Client: What surface of the target does this antibody Fv cover?

Consultant: A mostly helical patch and an adjoining loop on a bacterial DNA polymerase III subunit gamma/tau C-terminal domain-containing protein. The structures and outcomes we discuss are all computational predictions, judged at the interface, and none is measured.

Client: Here is the target: MPADIPALPAQDPDTLTAPQSFRDIAEMFREKQEMLLYSQLYNFMVPVSFAAGKIDIWLDPAGDSSAPGTIKKHLSDWTKTNWIISLVPENRKTAEMKTLADEDREAQQQKLANAANHPIVKDVLARFPGARLSTIRDIAKQN

And the starting binder: VH: EVKLVESGGDLVKPGGSLKLSCAASGFTFSSYLMSWVRQTPDKRLEWVATIVYDGSFTYYPDSVKGRFTISRDNAKNTLYLQIDSLKSEDTAIYFCARLVGPSLEDYWGQGTSVTVSS VL: DIVMTQSPATLSVTPGDRVSLSCRASQLVFINLHWYQQKSHESPRLLIKFISFRESGIPSRFSGSGSGSDFTLSINSVEPEDVGVYYCQNGPPATSTFGGGTKLEIK

Structure prediction before any mutation:
């Protein structure tokens, strides 16, 4: 019997888990309670490219210009891997590239919009003429 | 120890102008965003201006945009707020605050009082 | 355009009471929710950052919780020195909005 079917995703307690995305990196800082650096990653940094050991970011002008160096230092120490974090000019950023904060806000706005268009909500409006817009917003906020 | 000391508050007439100052000490001033937050007589807090590290970007709510100008002199460790076209609703205590994160005021000054009255 | 609504407006309590102060947002708020305490004749001071993280020097009787648009500041055993006004704040980049405050007073 083959006993070597790999478990995916692997959670090896003797090996530091390498981050697989920019969001994974931000979550490492939150888990380590580096909340100011987490805030910099979450609110002010747009990942332009991501590979293991290398990130290109655009930093918002209100972001801390010293944060990338400090993040590189912590990330390299925690993962035991030499990371490179490069600042890129704004022209490397496309309109689809956003901060994690903007991604979360837009995802939740889309979730509320989808709830407002849900067949159950639309069916209620069709069956109860005069249902109010405030009632629809209240249903969308609950979801 | 971090210190923020506001000055320049006064009694002024509607339509007048006033320049507030905030002297910073006990930290590297040029390494922080700074803001002004006012407290109106009803005790409500209202953010009115933010400036980035080198002064290259400033942010204002619509209620004061065009009348308020935040600036900083990093060589003098001083933050300023120029208030033009003063209105009675600008009557408030004006606090200077140090920012960490996006808009997280971790230290506040004692405030300077502005009263707009005929 | 976010509105931060705090309730109750005034809370009268006895020392030792457990109390909860409500803050509700008109839009979803993710991590940028903070709490400030203002005692009489003082400037505000930061109490809780990022929903639930106590600022250094803040007593452990203070805690924050919540998510989405509904947030709570809790004091698990009120002390007389806790009298003051408590403000919540949504502070994303480039903007900031404070709640109207909850006044905490001792009976």

How do they meet?

Consultant: I number each chain sequentially, not by an antibody scheme. Binder residues carry HC or LC for the heavy or light chain, and the rest are the target's. The LC lies mainly along the helical stretch from M35 to F44, reaching D104 and Q108. CDR-H3 shares that stretch, while CDR-H2 covers the loop from P61 to D64. Each candidate is compared with the template, the best design so far.

Client: Is HC V52L expected to increase affinity for the target?

Consultant: No; essentially no change is expected. In CDR-H2, valine rests against A62, and the longer leucine reaches P61 as well. That extra contact apparently adds little, and the template keeps valine.

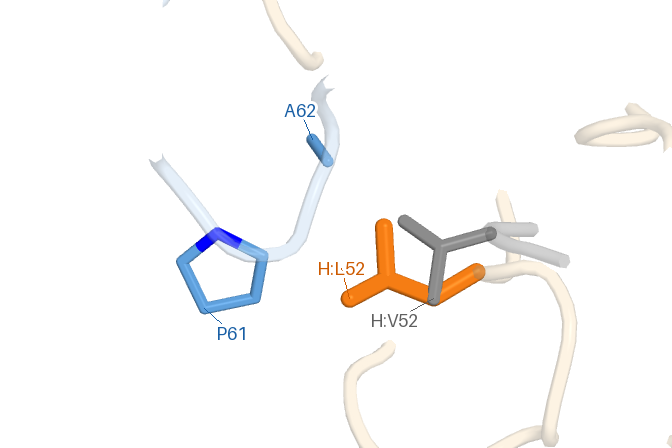
HC V52L beside target P61 and A62, with the old side chain gray, the new one orange and target residues blue. Each close-up shows one of several predicted models, with close polar atoms joined by dashes; the text follows the consensus of the predictions, so the two can differ.

Client: Would HC P102L be a step backward?

Consultant: Yes, predicted binding worsens greatly. This CDR-H3 proline sits against N43 and F44, and with leucine the binder has no reliable placement. Proline restricts the backbone, so it may hold the loop in a shape that suits the helix.

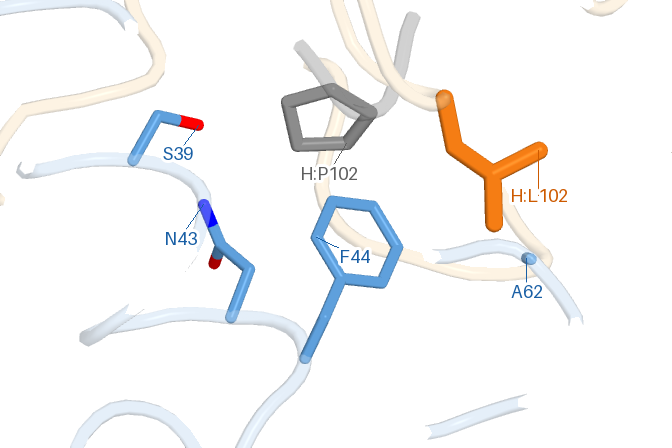
HC P102L with target S39, N43, F44 and A62.

Client: Is the LC N32W candidate worse at binding than the template?

Consultant: Yes, it is predicted to be far worse. The CDR-L1 asparagine hydrogen-bonds to N43. Tryptophan leaves the binding arrangement uncertain, plausibly because its bulky rings cannot replace a small polar group there.

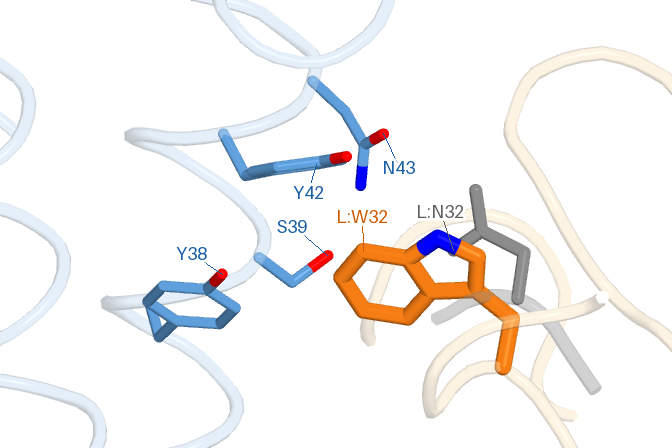
LC N32W with target Y38, S39, Y42 and N43.

Client: Is binding gained or reduced with HC V52F plus LC N32L?

Consultant: Sharply reduced, in the prediction. The original residues meet A62 and N43 respectively, but the candidate gives no trustworthy complex. Leucine's side chain cannot hydrogen-bond to N43, and phenylalanine might crowd the target loop. Neither mutation can be blamed alone.

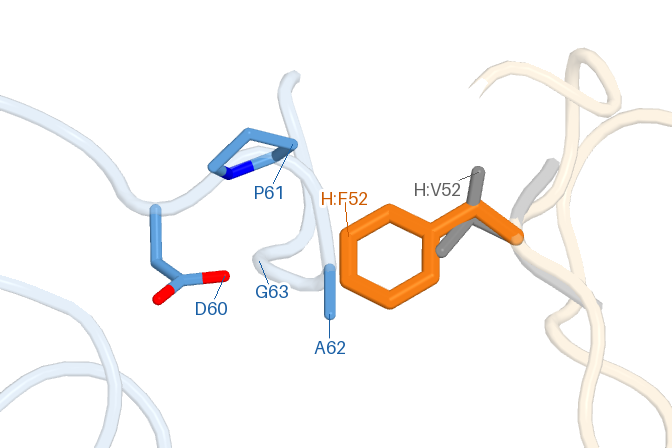
HC V52F, laid onto the template's pose, with target D60, P61, A62 and G63.

Client: Is HC P102L with LC F30L expected to increase affinity?

Consultant: No; a large decrease is expected. In the template, the proline meets N43 and F44, while LC F30 in CDR-L1 lies against Y42 and D104. The candidate's contacts are unresolved. Since HC P102L fares very badly alone, this says little about LC F30L.

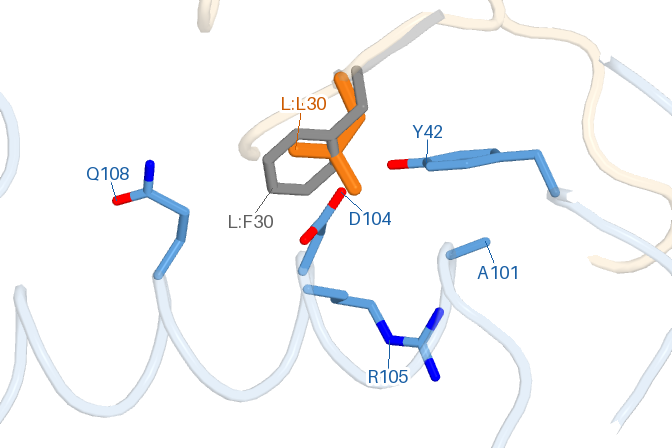
LC F30L, laid onto the template's pose, with target Y42, D104, R105 and Q108.

Client: Would LC I31Y set the binder back?

Consultant: Yes, modelled binding worsens. This CDR-L1 isoleucine nestles against Y38 and Y42, a nonpolar partner for their rings. Tyrosine may be too large for that space, though no dependable pose is available to confirm it.

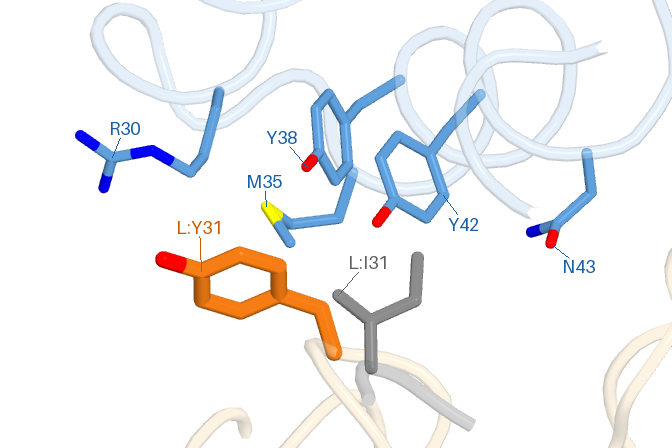
LC I31Y with target M35, Y38, Y42 and N43.

Client: Does LC F30G bind worse than the template?

Consultant: Yes, it is computed to be worse. Glycine removes the ring that covers Y42 and D104, and the binder's position becomes uncertain. Lost packing and a looser loop are both plausible causes.

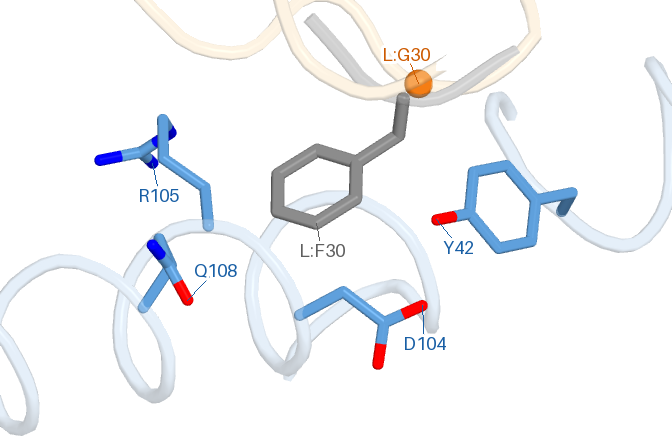
LC F30G with target Y42, D104, R105 and Q108.

Client: Is binding gained or reduced with LC F50V?

Consultant: Reduced, by a wide predicted margin. This CDR-L2 phenylalanine spans M35, L36 and S39, and no convincing complex emerges with valine. Although also hydrophobic, valine is probably too short to cover that largely greasy patch. The starting design remains the template.

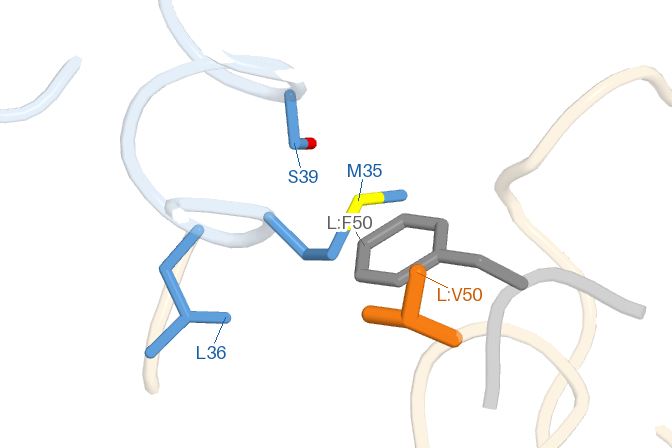
LC F50V with target M35, L36 and S39.

Client: Is LC N32D expected to raise affinity?

Consultant: Yes, a large increase is expected, and the mutation enters the template. Asparagine and aspartate both hydrogen-bond to N43, so the contacts alone don't explain the gain. Aspartate keeps nearly the same shape, unlike tryptophan, and its charged carboxylate may be a better acceptor for the N43 amide.

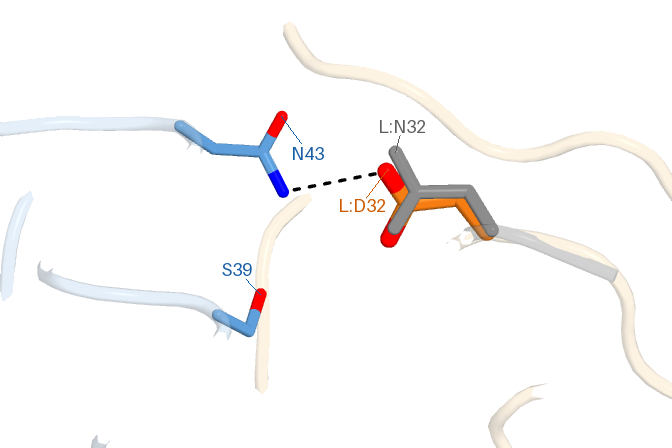
LC N32D with target S39 and N43.

Client: Would HC G101V together with LC F53A be a step backward?

Consultant: Yes, predicted binding worsens. In CDR-H3, valine only grazes L36, S39, Q40 and F44, as glycine does. In CDR-L2, phenylalanine leans on Q33 and M35, whereas alanine makes no consistent contact. Losing that ring is a plausible cost, but the two mutations' effects aren't separated.

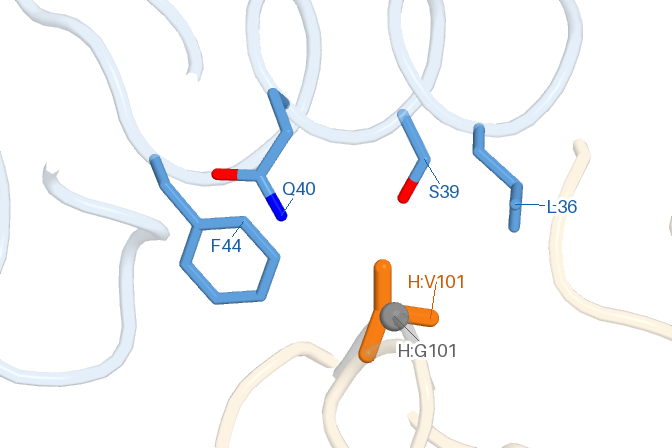
HC G101V with target L36, S39, Q40 and F44.

Client: With LC D32 in place, is HC P102L worse than the template?

Consultant: Yes, it is predicted to be worse. Here proline and leucine each rest against F44, so no lost partner accounts for the drop. A setback on both templates fits the idea that proline's compact, rigid ring matters.

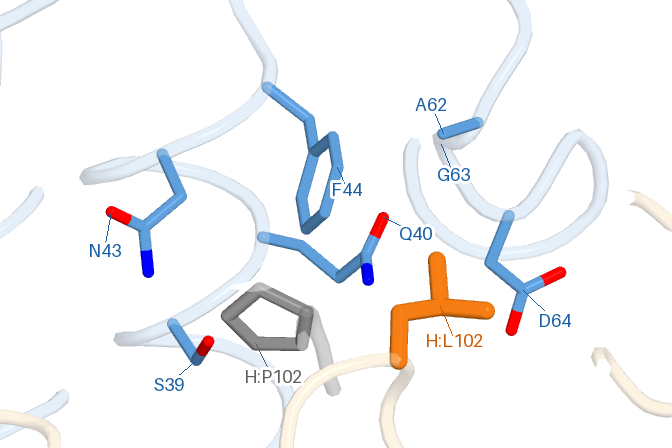
HC P102L with target S39, Q40, N43, F44 and A62.

Client: Is binding gained or reduced with HC G101Q?

Consultant: Gained, according to the prediction, and the mutation is carried forward. Glycine merely skims the helix, while glutamine hydrogen-bonds to S39. Its length and polar tip probably let it engage the serine in a way that neither glycine nor valine can.

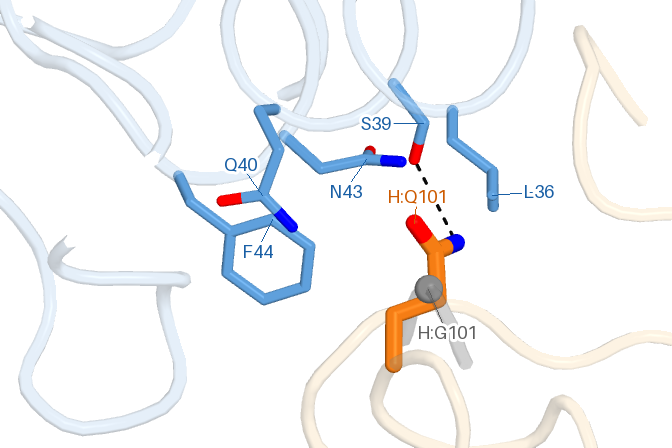
HC G101Q with target L36, S39, Q40, N43 and F44.

Client: Is HC Y53K plus HC V100L expected to increase affinity?

Consultant: Yes, an increase is expected, and both join the template. In CDR-H2, tyrosine's contact with G63 gives way to a salt bridge between lysine and D64. In CDR-H3, leucine sits against L36, as valine does. Meanwhile, HC L33 and HC V52 lose touch with A62. The charge pairing, a snugger hydrophobic fit or both may outweigh that loss, but neither mutation can take sole credit.

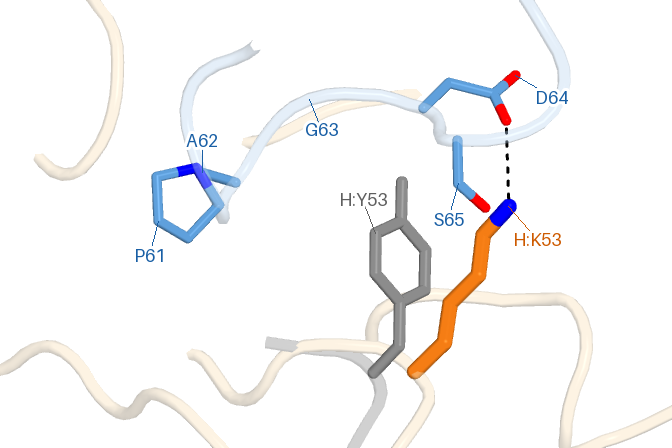
HC Y53K with target P61, A62, G63, D64 and S65.

Client: Would LC P93W be a step backward?

Consultant: No, in predicted binding it is more like standing still. The CDR-L3 proline touches N43 and F44. Tryptophan keeps F44 and exchanges N43 for D60 and A62, apparently an even trade, so the template keeps proline.

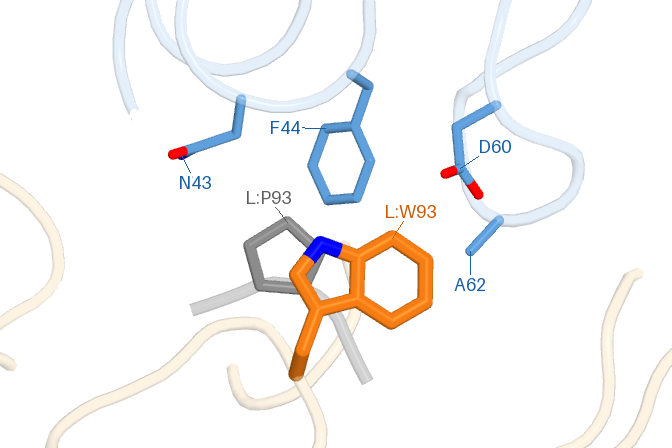
LC P93W with target N43, F44, D60 and A62.

Client: Which design ranks highest overall?

Consultant: The one carrying LC N32D, HC G101Q, HC Y53K and HC V100L. It is predicted to bind far better than the start, with a confidently modelled interface.

Its sequence is: VH: EVKLVESGGDLVKPGGSLKLSCAASGFTFSSYLMSWVRQTPDKRLEWVATIVKDGSFTYYPDSVKGRFTISRDNAKNTLYLQIDSLKSEDTAIYFCARLLQPSLEDYWGQGTSVTVSS VL: DIVMTQSPATLSVTPGDRVSLSCRASQLVFIDLHWYQQKSHESPRLLIKFISFRESGIPSRFSGSGSGSDFTLSINSVEPEDVGVYYCQNGPPATSTFGGGTKLEIK

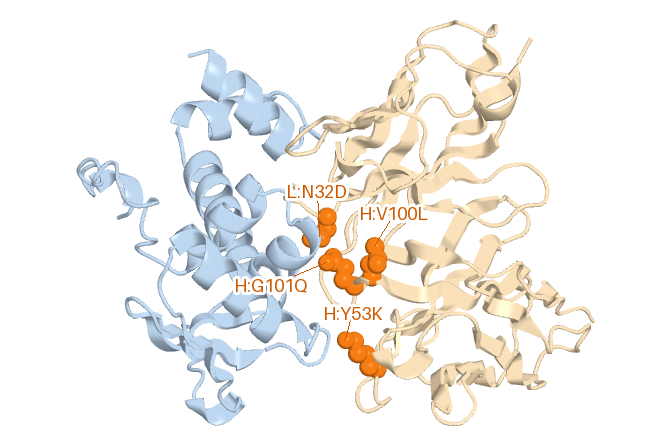
The whole final complex, with the target pale blue, the binder pale orange and side chains that differ from the start as orange spheres.

Client: So what does this target want from a binder?

Consultant: The predictions favor well-placed polar partners along the helix: a small, negatively charged acceptor at LC D32 for N43, and a longer amide at HC Q101 for S39. Around them, they favor hydrophobic cover, with LC F50 over M35 and L36, LC F30 over Y42 and D104, and aliphatic LC I31 against Y38 and Y42. Rigid HC P102 is preferred beside F44. Positive HC K53 facing D64, aliphatic HC L100 on L36 and aromatic LC F53 near M35 also look useful, though their support comes only from paired mutations.

The predictions argue against shrinking the rings at LC F30 and LC F50, putting bulky aromatics at LC positions 31 and 32, or replacing HC P102 with leucine. Simply reaching more of the target loop, as HC V52L and LC P93W do, brings no expected gain.